# Reading a minibinder interface through its side chains

A tyrosine sits on a helix of our target, a response regulatory domain-containing protein from Sphingobacteriaceae. Its ring offers a broad surface to pack against, and its hydroxyl can form hydrogen bonds. A nearby loop and a second helix complete the site for a 69-residue minibinder.

Target sequence: MAKRVLIVDDNELMIEVMTYILLGNGYEVAALSRIHEIFKIIKACRPDLVILDIADKSMDGRELCRLIKLNRATKNLRVIVCSENEEMEPLTSQKGAPDDVLHKPFGMNSLIRKVELQLAA

Starting binder: MTKAERIRLALTPAFTAHLLKSKEAQAKVKAEIKKVRKEAKEEGLSSQELAKKMEERLADVYHEWAEEN

Modelled complex:
């Protein structure tokens, strides 16, 4: 049974590249470029993992991850947050923290490895 | 280098950073994606076959860039 990954990213080219890489590695893929629909889309497509790559200054991917983890309907959803900040140490010790962080710029090999790790656990 | 290794080693952090900064690189990748989608439609490829063909083409774009830079 194929696992489903939801990509949330405001860069359409990155969405396309990541989509084809993940499809080629045996995953089902859904994509979302605007965050206001994220809970509606999660409910509709029921992903096994969400990748959050959001650069909005008013809300970053960590804050959205916190909302996902604190919501009873979505708290068990696996979440990888993409971050440009090299100072972002592993943040898994705090409630609402992402399951993993993917530091930008990232290669597609690193993306696949982290997805595999989250979906094998 | 095997085809699988060539694909696995493509699309490095350096290349993804280049794609995010360069309009020329973005245009080339968009054009190649469009070509492969058209080819896949004409050939009747499944979504899995399309994805594999796309991975190979994106690896080609990376390796061409790496040879020039």
């Amino acid at each position: 049974m194929a696992k489903r990954v939801l990509i949330v990213d405001d860069n359409e080219l990155m969405i396309e590249v990541m989509t084809y890489i993940l499809l080629g590695n045996g995953y089902e893929v859904a994509a979302l470029s605007r965050i206001h629909e994220i809970f509606k889309i999660i409910k509709a497509c029921r992903p096994d993992l969400v990748i959050l790559d959001i650069a909005d200054k008013s809300m970053d991917g960590r804050e959205l991850c916190r909302l996902i983890k604190l919501n009873r309907a979505t708290k068990n959803l696996r979440v990888i947050v993409c971050s440009e900040n090299e100072e972002m140490e592993p943040l898994t010790s705090q409630k609402g923290a992402p399951d993993d962080v993917l530091h930008k710029p990232f290669g597609m090999n690193s993306l696949i490895r982290k997805v595999e790790l989250q979906l094998a656990a | 280098m095997t085809k699988a290794e060539r694909i696995r080693l493509a699309l490095t952090p350096a290349f993804t950073a280049h794609l995010l900064k360069s309009k020329e690189a973005q245009a080339k990748v968009k054009a190649e994606i469009k070509k492969v989608r058209k080819e896949a439609k004409e050939e009747g490829l499944s979504s899995q076959e399309l994805a594999k063909k796309m991975e190979e083409r994106l690896a080609d774009v990376y390796h061409e860039w790496a040879e020039e830079n």

All structures and binding effects here are computed, not measured, and may be mistaken. Each mutant is built from the parent sequence, meaning the best design so far, and compared with it. Substitutions are always in the binder.

## R8T and L50M

R8 rests against the target's N109, and L50 against its tyrosine, Y20. With both replaced, predicted binding suffers badly.

T8 touches target M108 and N109, but M50 only grazes Y20. Looser packing on the ring may be the cost, though the two effects cannot be separated.

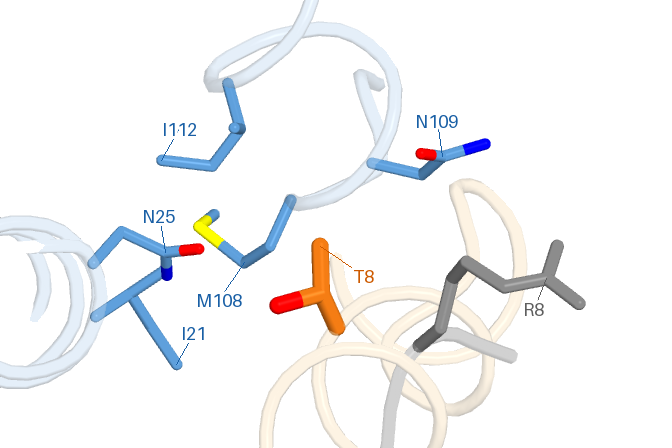
R8T, with the old side chain in gray, the new one in orange, and target I21, N25, M108, N109 and I112 in blue. Throughout, dashed lines are the polar contacts of just the one model drawn; the text goes by what most predictions agree on, which may be fewer bonds.

## T16W and L58T

T16, in helix 2, hydrogen-bonds to the backbone of target F106, while L58, in helix 4, brushes target V17. This pair greatly weakens the modelled association.

The mutant cannot be placed reliably on the target, so there are no contacts to interpret. Tryptophan might crowd the interface, or threonine might loosen the binder's core.

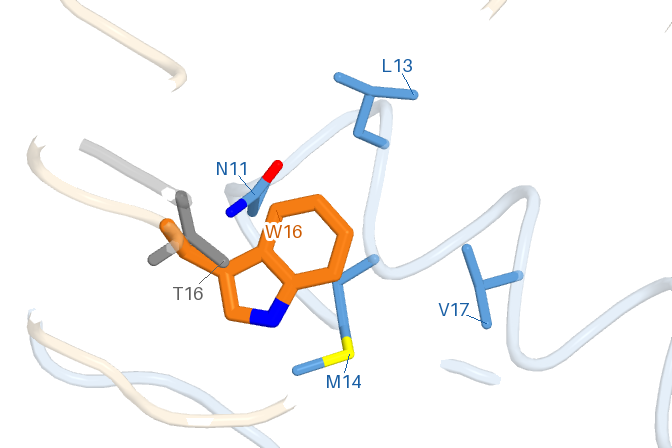
T16W near target N11, L13, M14 and V17, with the old binder laid onto the new pose.

## E55I

E55, in helix 4, lies against target I21 and G24 and hydrogen-bonds to N25. The predicted effect of isoleucine here is better binding, and this mutant becomes the parent sequence.

I55 packs against target Y20 and I21, and the binder's A51 now reaches Y20 too. A hydrophobic side chain probably suits this greasy patch better than a charge, even at the price of a hydrogen bond.

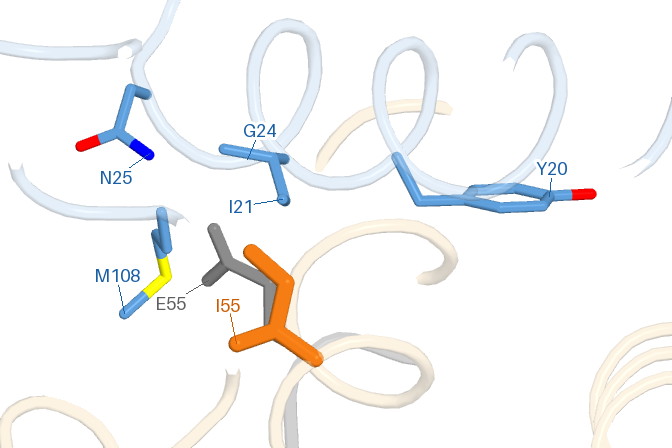
E55I among target Y20, I21, G24, N25 and M108.

## A10F and R37K

A10, in helix 1, has no lasting target contact, while R37, in helix 3, forms a salt bridge with target E16. Computed affinity increases, and both substitutions carry forward.

F10 reaches target I21, and K37 keeps the bridge. The binder's L11 gains a backbone hydrogen bond with target N109, though its P13 leaves target P105. Added hydrophobic burial is a plausible explanation, but neither substitution is tested alone.

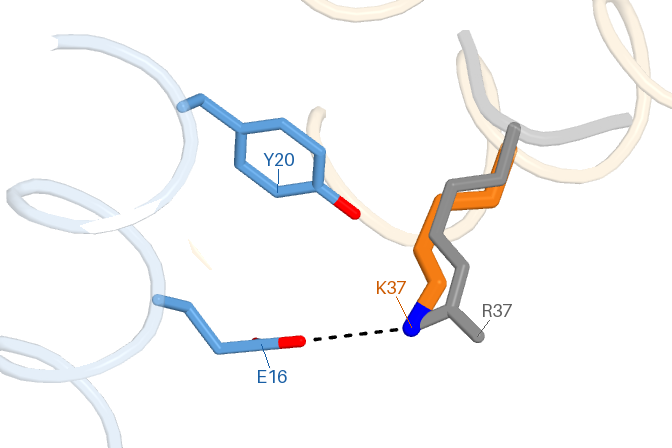
R37K beside target E16 and Y20.

## P13Q and M54W

P13 sits on the target's loop at F106 and G107, and M54 leans on target Y20. Binding is predicted to suffer severely.

No dependable bound structure emerges. Losing proline's rigidity or forcing a bulky ring against the tyrosine could each be responsible.

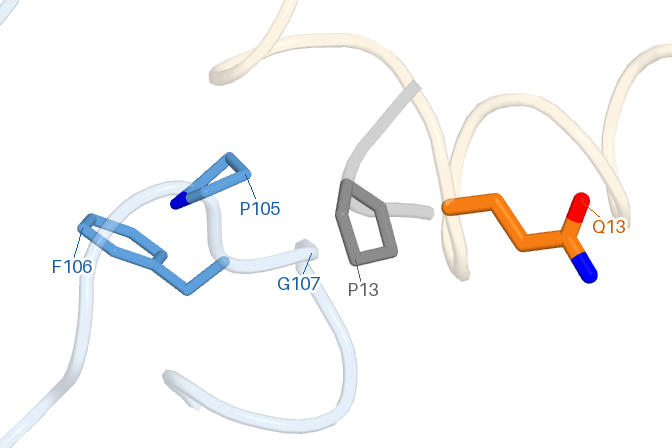
P13Q by target P105, F106 and G107.

## V36L

V36, in helix 3, makes no consistent contact with the target. Leucine leaves the predicted association about the same, so the parent sequence stays.

L36 also finds no steady partner, which probably explains the indifference.

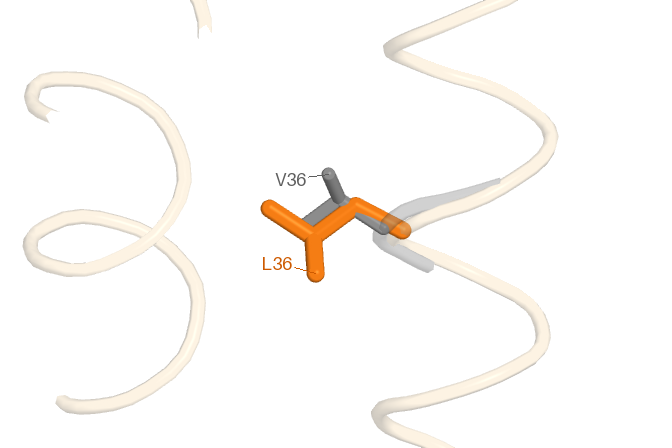
V36L, with no target residue close enough to draw.

## K30E

K30, in helix 3, lies against target L13. Reversing its charge does essentially nothing to modelled binding.

E30 keeps that contact, and the binder's Q48 gains a hydrogen bond to the backbone of target L23. The carbon stem at position 30 seems to matter more than its charged tip.

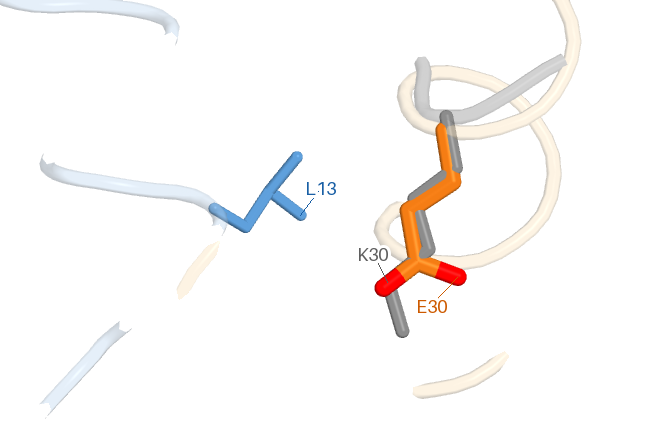
K30E next to target L13.

## L11E and T12S

L11 packs against target M108 and N109 and forms backbone hydrogen bonds with both. T12, in the adjoining loop, skims target G107 and N109. The mutant's expected affinity decreases.

E11 hydrogen-bonds to target N109 and forms a salt bridge with R113, but the backbone pairing is gone, and S12 remains peripheral. The new polar contacts apparently fail to repay the lost fit.

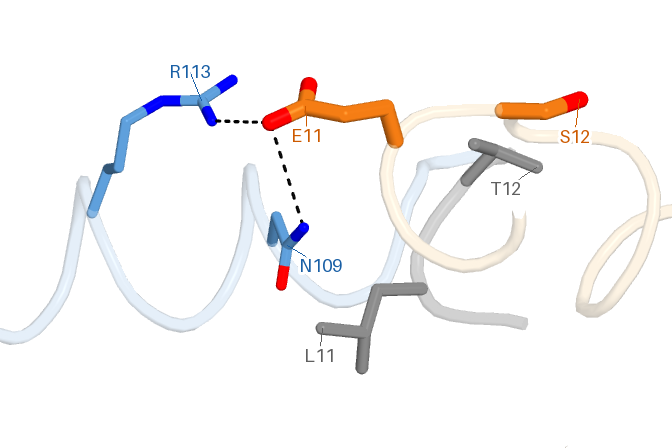
L11E and T12S near target N109 and R113, with the old binder laid onto the new pose.

## A25L and A51G

A25, in helix 3, has no stable target contact, whereas A51, in helix 4, touches target Y20 and L23. Predicted binding improves, and both substitutions join the parent sequence.

L25 still lacks a partner, and G51 makes only glancing contact. Elsewhere, the binder's K37 settles against target Y20, and its Q48 against target G24 and G26. Glycine may let the helices sit closer, although leucine could also help by stabilizing the binder.

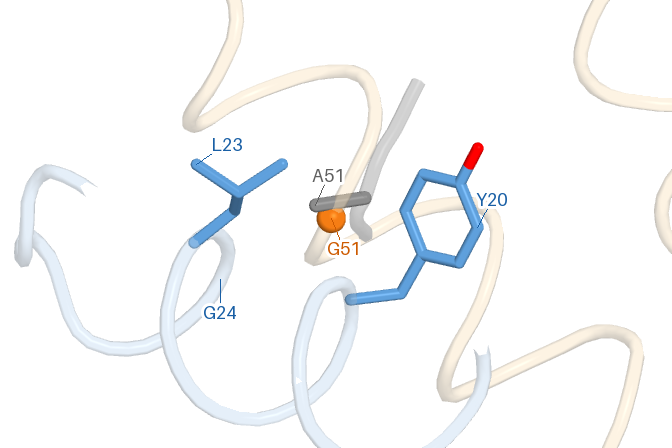
A51G facing target Y20, L23 and G24.

## L19F and I33W

L19 touches target L13, and I33 touches target E16. Making both aromatic hardly alters the computed association.

F19 adds target V17, and W33 adds target L13 and Y20, but the binder's K37 loses its packing on Y20. The gains and the loss may cancel.

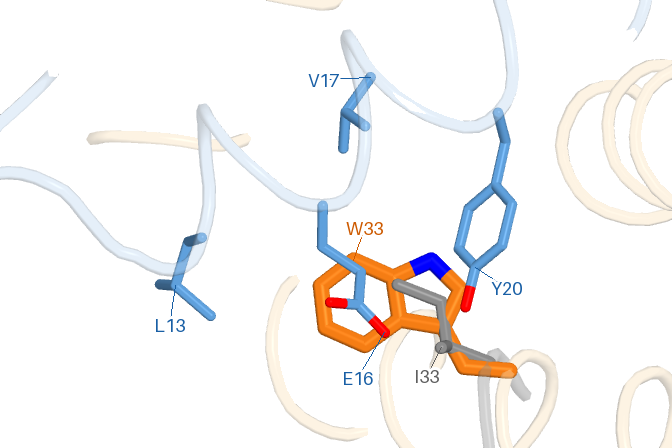
I33W with target L13, E16, V17 and Y20.

## L11M and P13K

L11 pairs with the backbone of target M108 and N109 and also touches I112, while P13 covers target F106 and G107. Replacing them does little to predicted binding.

M11 preserves the backbone bonds and reaches target I21, and K13 still meets F106. Proline therefore appears dispensable, at least in this pairing.

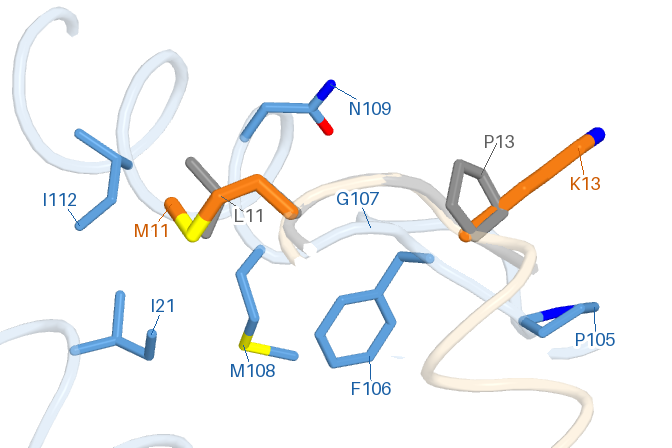
L11M and P13K near target I21, P105 through N109, and I112.

## L11Y and G51S

L11 holds the target around M108 and N109, while G51 lightly brushes target Y20, L23 and G24. Modelled affinity drops.

Y11 keeps leucine's contacts. S51 hydrogen-bonds to the backbone of target Y20 and G24, yet the binder's Q48 and K52 lose their packing around G24. Serine may wedge the helices apart, though a penalty from tyrosine cannot be excluded.

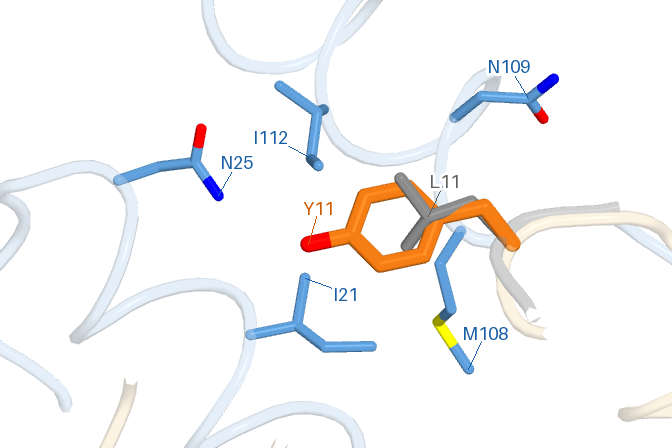
L11Y among target I21, N25, M108, N109 and I112.

## F10M

F10 rests on target I21. With methionine in its place, predicted binding is essentially unaffected.

M10 touches the same residue, suggesting that this hydrophobic contact does not need a ring.

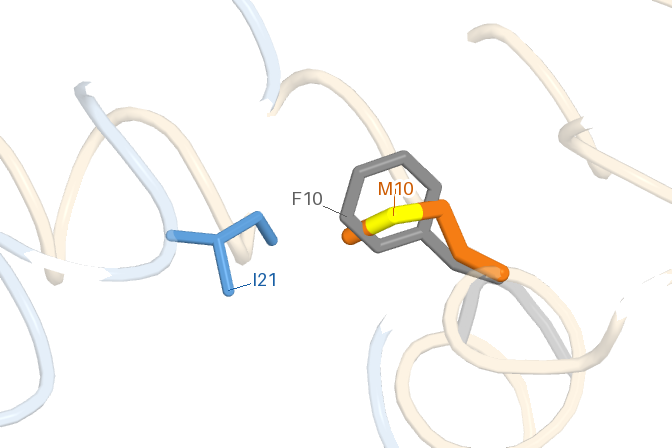
F10M against target I21.

## T16L

T16 touches target M14 and hydrogen-bonds to the backbone of target F106. Leucine leaves the expected association much as it is.

L16 gives up the bond but packs against target M14, P105 and F106, while the binder's L20 loses M14. Packing seems able to replace the polar contact, so losing that bond is unlikely to explain the T16W and L58T result alone.

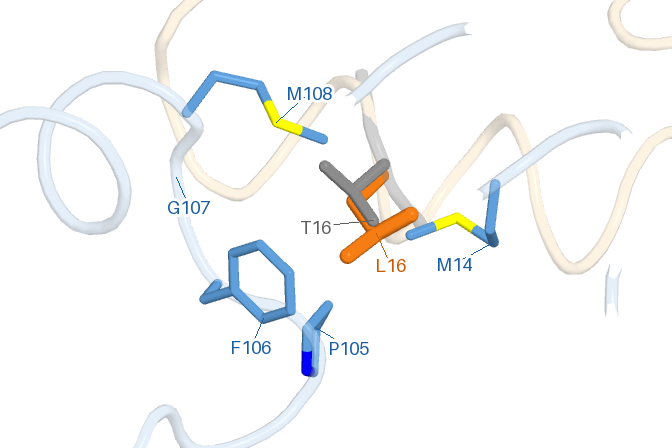
T16L beside target M14 and P105 through M108.

## A17R and K30R

A17 meets target P105, and K30 meets target L13. Two arginines make almost no difference to computed binding.

Both keep the same partners and gain no salt bridge, perhaps because their charged ends point into solvent.

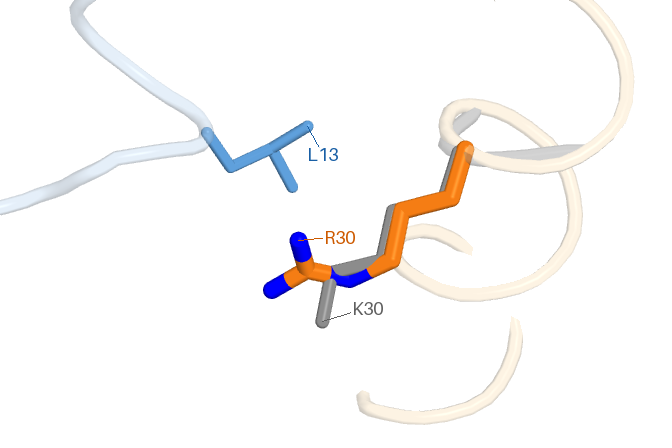
K30R alongside target L13.

## L11Q and S47K

L11 packs against target M108, N109 and I112, while S47, in helix 4, just reaches target L23. Predicted affinity holds about level, and the parent sequence stands.

Q11 loses I112 but retains both backbone hydrogen bonds, and K47 packs against L23. Preserved backbone pairing may be why this mutant fares better than the one carrying E11.

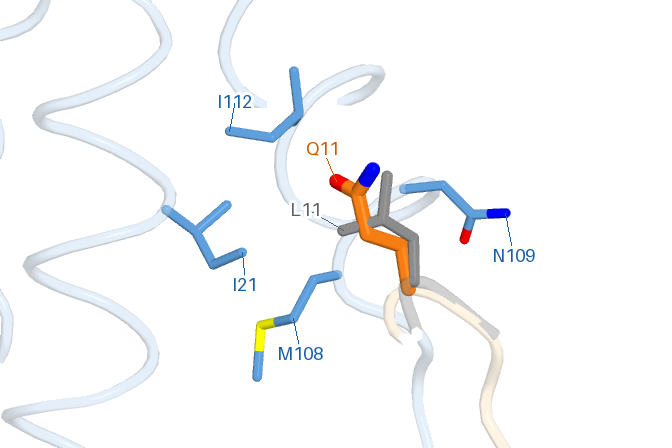
L11Q near target I21, M108, N109 and I112.

## The resulting design

The best design carries A10F, A25L, R37K, A51G and E55I. It is predicted to bind far better than the start, with a confidently modelled interface.

Final binder: MTKAERIRLFLTPAFTAHLLKSKELQAKVKAEIKKVKKEAKEEGLSSQELGKKMIERLADVYHEWAEEN

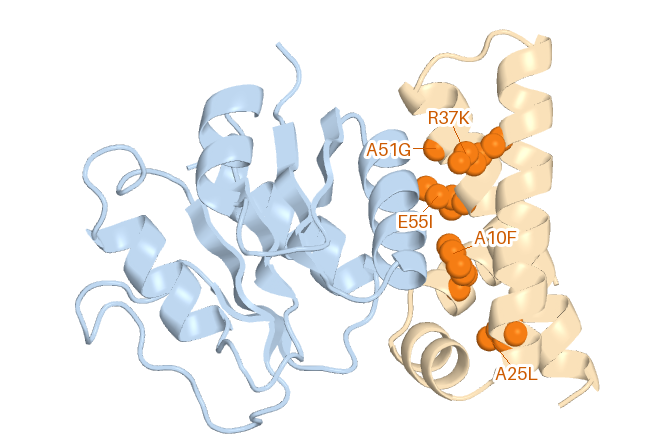
The final complex, with the target in pale blue, the binder in pale orange, and side chains that differ from the start as orange spheres.

## What this target wants

The predictions favor hydrophobic cover for target Y20 and I21. The binder's L50 and M54 meet the tyrosine, while I55 and either phenylalanine or methionine at position 10 meet the isoleucine. A positive side chain at binder position 37 pairs with target E16, and glycine at 51 accompanies close packing around target G24.

Across the site, binder position 11 pairs with the backbone of target M108 and N109, with leucine, methionine and glutamine all appearing in comparable designs. Binder position 16 accepts threonine or leucine beside target F106, and position 30 tolerates either charge.

The predictions argue against glutamate at binder position 55 and against the pairs L11E with T12S and L11Y with G51S, despite their new polar bonds. The largest predicted losses come from R8T with L50M, T16W with L58T, and P13Q with M54W. Although no single substitution can take the blame, these results favor preserving the packing on target Y20 and avoiding tryptophan at binder positions 16 and 54.